The target is a bacterial serine acetyltransferase, an enzyme of cysteine biosynthesis. The binding site is mostly helical, with an adjoining loop, and it mixes hydrophobic side chains with positively charged ones.

Target sequence: MIESKKDLKEYLEADYIAIHKPSRRSPVWRYLVLLRKTEYYKNTGNFLFGKIYSLLLQRYNLKTGISIHINNFGKGLGLFHYGSIVVNHSARFGDWCVIQNGVNIAENVRGGILYTLLREQKSMVI

Starting binder, an 80-residue minibinder: SLEELKEELLELAKKKYGKNDPNEDVFVILSLDYDPKKGKYVYSFGVFKERSDPDGEEIEILAAAQVDADNVDKLFEILR

Folding the sequences together gives this model.
């Protein structure tokens, strides 16, 4: 979990590597930065920025077709495309996960092969 | 209502920060929540500039404030 500025930096560095060092203007990279900042402010109890960033993330989830919630994934999230991605708010995955568009993680795997979804908490490639 | 207040603040934010540029949009976030640390309801308010172009979107935070719900005039002061 992101619980400090140091954690935020580590998560962002890992995510940057995981999606192959994208341009700063990459839409997926900007989404990941927004997701991780939201995690930081919510997990550290910053009420104002926690609320503001949560509502910003909700706005961008609607725009992008991505529904990933804070703390769903460890660092190094491999997210390469916009698209229909739905992850249950209570789902917890480890570091270095790759998730494809068209994935629906409610109780069942859809769209891609999501080998370790049934196992949780470990890095996986989908 | 919260929606009416948000619409008023949005109009003021667009007057203060808006440009005649089709690639930019000024929007606001306004939420009324109970703050357990303060033991009272507060407004959480943010003003943003969003710029869209073929390479993606950028968001700039223009203002952010939390005010006690019984002191709503402070929201308007931010936009003056």
């Amino acid at each position: 979990m992101i619980e400090s500025k140091k954690d935020l930096k580590e998560y962002l560095e890992a995510d940057y590597i995981a999606i192959h060092k994208p341009s700063r203007r990459s839409p997926v990279w900007r989404y990941l930065v927004l997701l991780r900042k939201t995690e930081y402010y919510k997990n550290t109890g910053n009420f104002l920025f926690g609320k503001i960033y949560s509502l910003l993330l909700q706005r961008y989830n609607l725009k992008t077709g991505i529904s990933i919630h804070i703390n769903n994934f460890g660092k190094g999230l491999g997210l390469f495309h916009y698209g229909s991605i739905v992850v249950n708010h209570s789902a917890r995955f480890g570091d270095w996960c790759v998730i494809q568009n068209g994935v629906n993680i409610a109780e069942n795997v859809r769209g891609g092969i999501l080998y370790t979804l049934l196992r949780e908490q470990k890095s996986m490639v989908i | 209502s919260l929606e009416e207040l948000k619409e008023e603040l949005l109009e003021l934010a667009k007057k203060k920060y808006g440009k005649n540029d089709p690639n930019e949009d000024v929007f606001v976030i306004l939420s009324l929540d109970y703050d357990p640390k303060k033991g009272k309801y507060v407004y959480s308010f943010g003003v943003f500039k969003e710029r869209s172009d073929p390479d993606g979107e950028e968001i700039e935070i223009l203002a952010a404030a939390q005010v006690d719900a019984d002191n709503v005039d402070k929201l308007f002061e931010i936009l003056r």

The binder meets the site with three strands and a loop. Its F27, I29, F48, I59 and I61 lie against the target's I52, Y53, L55, L56 and Y60, while several acidic residues pair with target lysines and arginines.

All structures here are computed models, and all outcomes are predictions drawn from them, not measurements. Each mutant is made from the best design so far, the baseline, and compared with it. Edits are carried forward only where stated.

## Mutant 1: position 58

Changing E to T at position 58 leaves predicted binding about the same. The binder's loop residue E58 rests against target R30 and forms a salt bridge with it. Threonine keeps the contact without the charge, which suggests that this salt bridge contributes little.

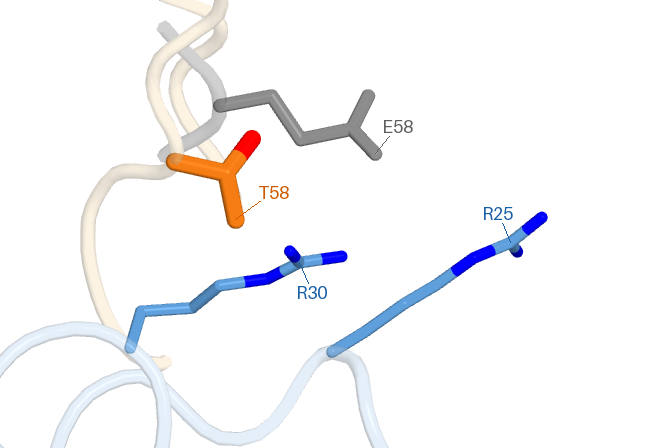
E to T at position 58 near target R25 and R30, with the old side chain gray, the new one orange and target residues blue. Throughout, dashed lines are the polar contacts of just the one model drawn; the discussion ignores those that don't recur across predictions.

## Mutant 2: positions 50 and 57

With E to K at position 50 and E to V at position 57, predicted binding is much weaker. The binder's E50, on the second strand, pairs with target R59 and K63, and its loop residue E57 also pairs with K63. Both hydrogen-bond to target Y60. The mutant cannot be placed reliably on the target. Removing two acids and adding a positive charge beside a basic patch is a likely cause, though the edits cannot be judged separately.

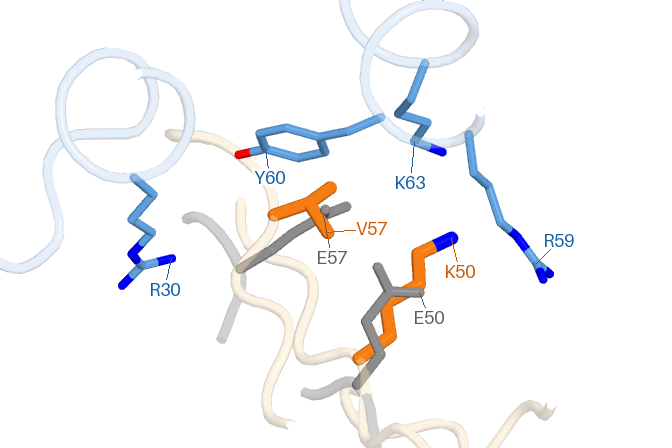
E to K at position 50 and E to V at position 57, with target R30, R59, Y60 and K63.

## Mutant 3: positions 27 and 31

The edits F to E at position 27 and S to F at position 31 make the modelled interface deteriorate. On the first strand, binder F27 lies against target L56 and R59, whereas glutamate only grazes R59. The new F31 retains serine's contact with target K51 and adds L55, but binder D33 and S44 no longer pack against K51. Either edit could be responsible.

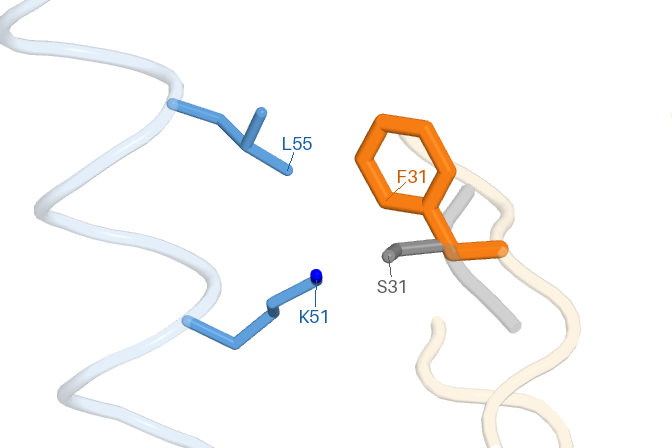
S to F at position 31, with target K51 and L55.

## Mutant 4: position 66

Computed binding goes down with Q to V at position 66. This third-strand residue touches target L48, and valine adds F47. However, binder S31, D33 and A64 lose their packing against target K51, F47 and F49, respectively. The local hydrophobic gain may come at the cost of the surrounding fit.

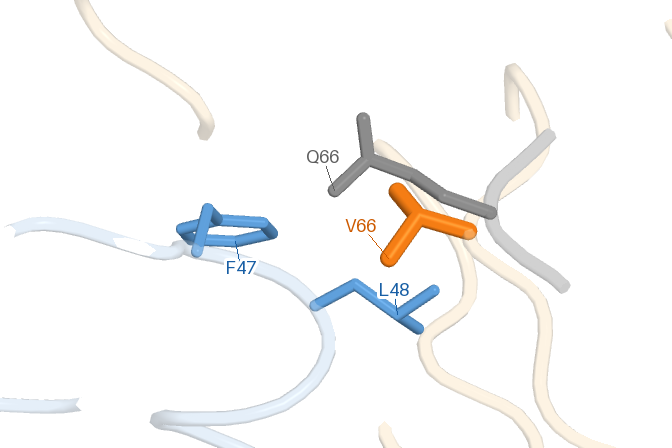
Q to V at position 66, with target F47 and L48.

## Mutant 5: position 58

E to D at position 58 makes no appreciable difference to computed binding. The shorter acid still touches target R30 but loses the salt bridge. Threonine behaves alike, so ion pairing here appears dispensable in this baseline.

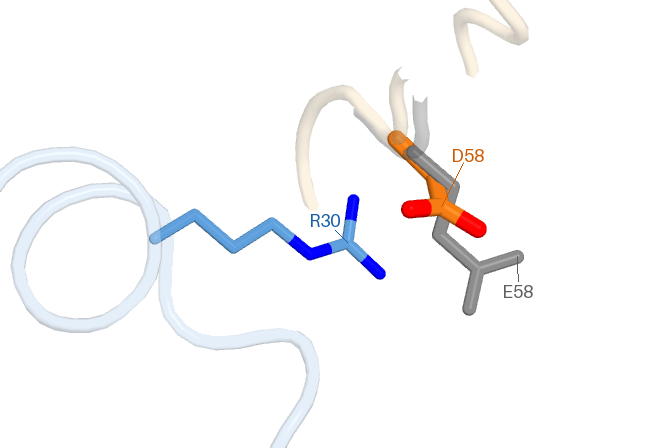
E to D at position 58, with target R30.

## Mutant 6: position 33

Predicted binding is weaker after D to E at position 33. Either acid on this part of the first strand touches target F47 and forms a salt bridge with target K51. With glutamate, though, binder S31 and S44 lose contact with K51. The extra methylene may hold the lysine in a less favorable position.

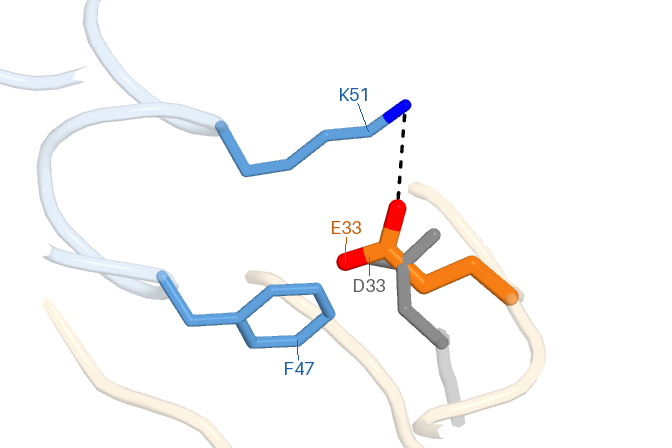
D to E at position 33, with target F47 and K51.

## Mutant 7: position 59

With I to Y at position 59, the modelled interface improves. Isoleucine, on the third strand, contacts target Y60, while tyrosine reaches target L34 and L56. Its larger ring plausibly covers more hydrophobic surface, outweighing the loss of the hydrogen bond between binder E57 and target Y60. This mutant becomes the baseline.

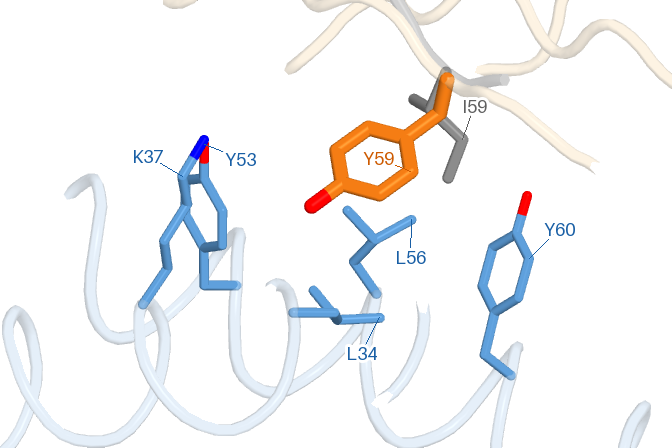
I to Y at position 59, with target L34, K37, Y53, L56 and Y60.

## Mutant 8: position 57

Computed binding holds steady with E to S at position 57. Serine gives up the salt bridge to target K63, keeps a backbone hydrogen bond with target R30 and settles against target Y60. Binder D53 also pairs with target R25. These gains may offset the loss, or the K63 bridge may simply matter little.

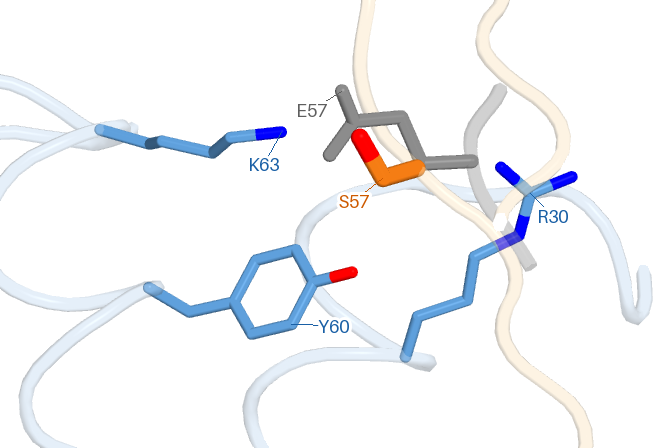
E to S at position 57, with target R30, Y60 and K63.

## Mutant 9: position 64

A to K at position 64 sends computed binding down. Both side chains sit against target F49 from the third strand, and binder P36 gains a contact with target F47, so the contacts do not explain the decline. A long, charged residue may be poorly suited to this nonpolar spot.

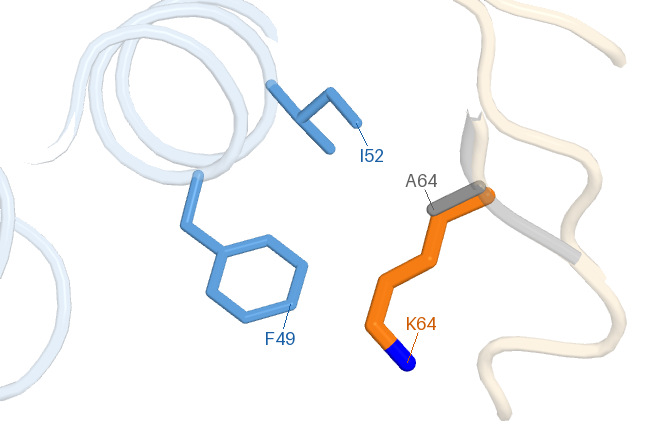
A to K at position 64, with target F49 and I52.

## Mutant 10: position 33

After D to Y at position 33, the modelled interface deteriorates sharply. Tyrosine still touches target K51 but cannot form aspartate's salt bridge, and both it and binder D35 lose contact with target F47. Together with the milder penalty for glutamate, this suggests that the position needs both negative charge and a short side chain.

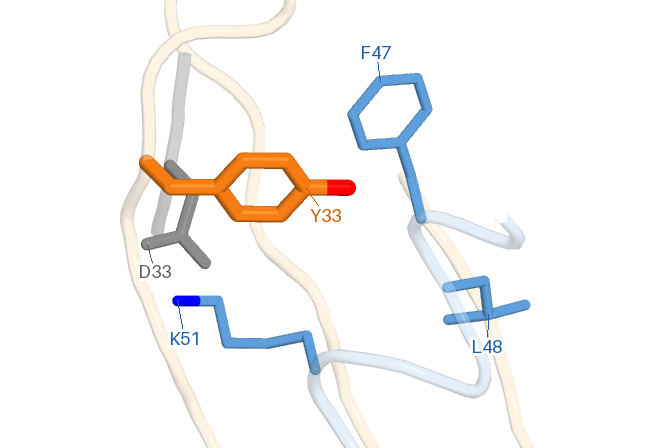
D to Y at position 33, with target F47, L48 and K51.

## Mutant 11: position 50

For E to D at position 50, predicted binding is weaker. Glutamate bridges target R59 and K63 and hydrogen-bonds to target Y60. Aspartate gives up all three and pairs with target R30 instead, while binder P54 picks up target R24. The charge is unchanged, so glutamate's reach probably matters.

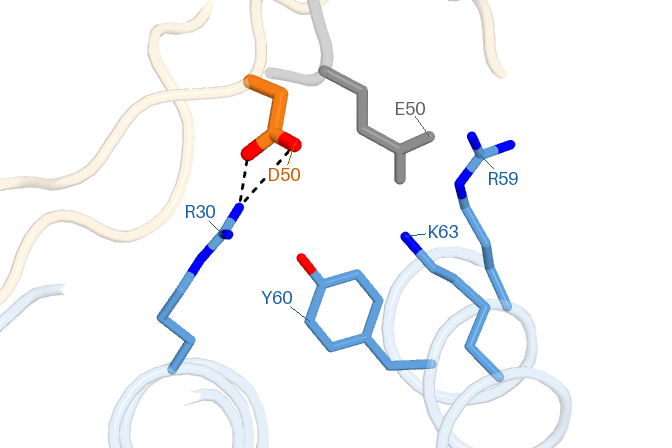
E to D at position 50, with target R30, R59, Y60 and K63.

## Mutant 12: positions 27 and 65

Combining F to T at position 27 with A to E at position 65 leaves the modelled interface about as good as before. Threonine loses the ring's packing against target L56 and only brushes target R59. Position 65, on the third strand, has marginal contact with target L48 either way. Unless the edits compensate for each other, binder F27 matters less than its contacts imply.

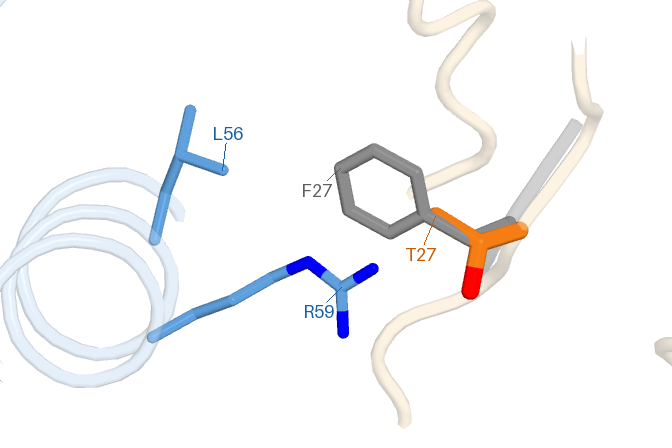
F to T at position 27, with target L56 and R59.

## Mutant 13: position 55

Predicted binding is essentially unchanged by D to E at position 55. Both acids lie against target R25 and form a salt bridge with it, and binder D53 now pairs with R25 too. A loop facing a flexible arginine can probably absorb the extra length.

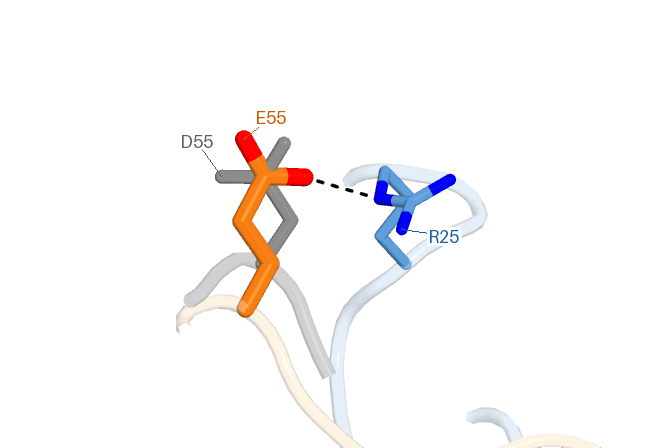
D to E at position 55, with target R25.

## Mutant 14: position 50

E to W at position 50 makes computed binding go down steeply. Tryptophan spreads over target L56, R59, Y60 and K63, but glutamate's salt bridges and hydrogen bond disappear, and binder Q66 leaves target L48. Bulk seems a poor substitute for an acid of the proper length among these basic residues.

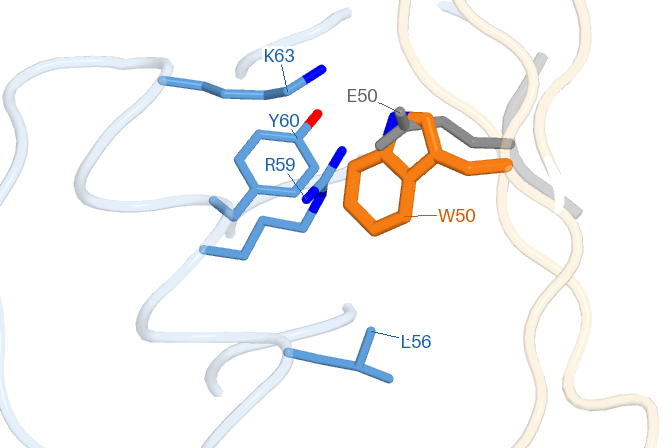
E to W at position 50, with target L56, R59, Y60 and K63.

## Mutant 15: positions 57 and 60

With E to D at position 57 and E to T at position 60, predicted binding is stronger. Binder D57 keeps the salt bridge to target K63 but loses the backbone hydrogen bond with target R30. Position 60, on the third strand, has no persistent target contact before or after. Binder D53 pairs with target R25, but that also happens in mutants that bring no gain. The contacts offer no clear explanation, and neither edit can be credited alone. Both enter the baseline.

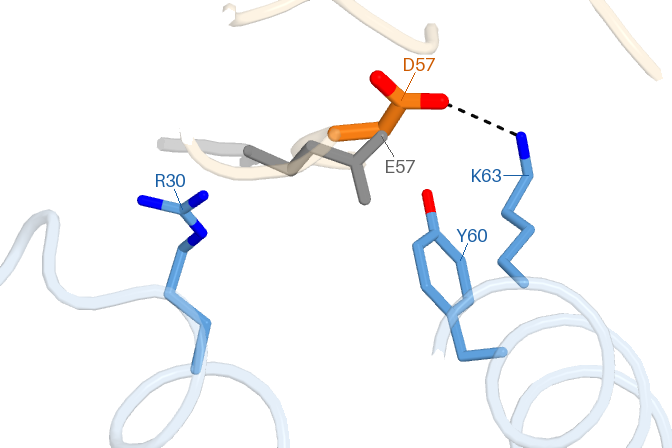
E to D at position 57, with target R30, Y60 and K63.

## Mutant 16: position 59

Y to E at position 59 gives much weaker predicted binding. In this baseline the tyrosine covers target L34, L56 and Y60, of which glutamate retains only L56. The salt bridges from binder D53 to target R25 and from binder D57 to target K63 also vanish. The order of preference, tyrosine over isoleucine and far over glutamate, points to a need for a large, mostly nonpolar side chain.

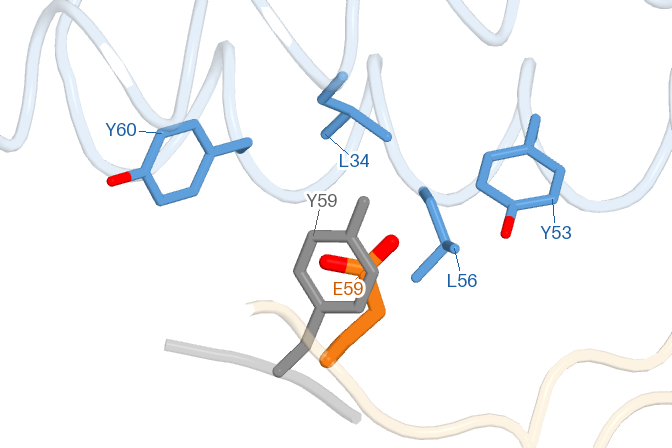
Y to E at position 59, with target L34, Y53, L56 and Y60.

## Mutant 17: positions 29 and 55

The modelled interface deteriorates greatly with I to R at position 29 and D to N at position 55. Binder I29, on the first strand, sits on target L55 and L56. Arginine loses L56, although it hydrogen-bonds to target Q58 and the backbone of L55. At position 55, an aspartate that has little contact in this baseline becomes an asparagine resting on target R25. Placing a charge over the leucines is a plausible cause, but the loss of an acid may contribute.

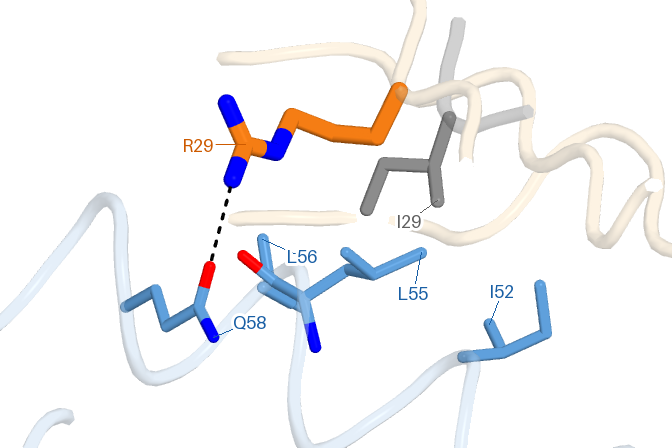
I to R at position 29, with target I52, L55, L56 and Q58.

## Mutant 18: position 44

Computed binding goes up with S to W at position 44. Serine, on the second strand, touches only target K51, whereas tryptophan also reaches target L48 and I52. The binder shifts on the target: its S31 moves from K51 to L55, and its F48 gains Y53. The added hydrophobic packing appears to outweigh a few lost contacts and the approach of binder K6 to the like-charged target R59. This edit is kept.

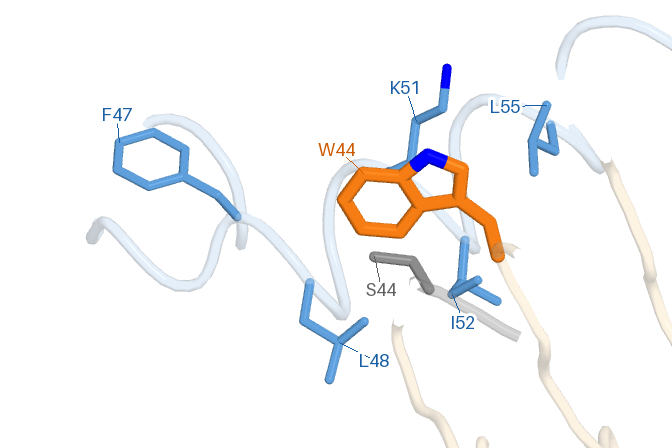
S to W at position 44, with target F47, L48, K51, I52 and L55.

## What the target favors

The best design carries S to W at position 44, E to D at position 57, I to Y at position 59 and E to T at position 60. Its predicted binding is much stronger than that of the starting binder, and its interface is modelled with confidence.

Final sequence: SLEELKEELLELAKKKYGKNDPNEDVFVILSLDYDPKKGKYVYWFGVFKERSDPDGDEYTILAAAQVDADNVDKLFEILR

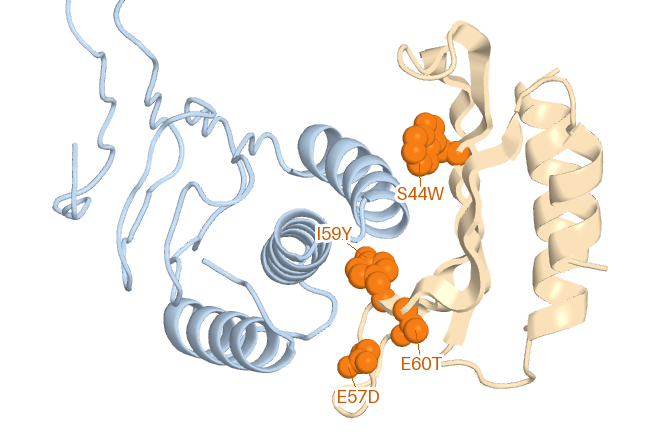
The final complex, with the target pale blue, the binder pale orange and side chains that differ from the start as orange spheres.

The predictions favor large aromatic side chains where the binder's strands face hydrophobic parts of the target helices. Binder W44 covers target L48, K51 and I52, while binder Y59 covers target R30, L34 and L56 and now hydrogen-bonds to Y60. Binder I29, F48, I61 and A64 complete this surface and seem best left nonpolar, although positions 48 and 61 are untested.

Around that surface, the predictions favor acids of particular lengths: aspartate at position 33, facing target K51, and glutamate at position 50. The latter preference comes from the earlier pose, since binder E50 pairs with target R30 in the final model. Loop positions 55, 57 and 58 tolerate some substitutions, though E58 makes more contacts after the shift.

The changes to avoid, by these predictions, are charges at positions 59 and 64, and possibly 29, aromatic replacements for the acids at 33 and 50, and valine at 66. Added bulk appears to pay when it extends hydrophobic packing without sacrificing a well-placed salt bridge.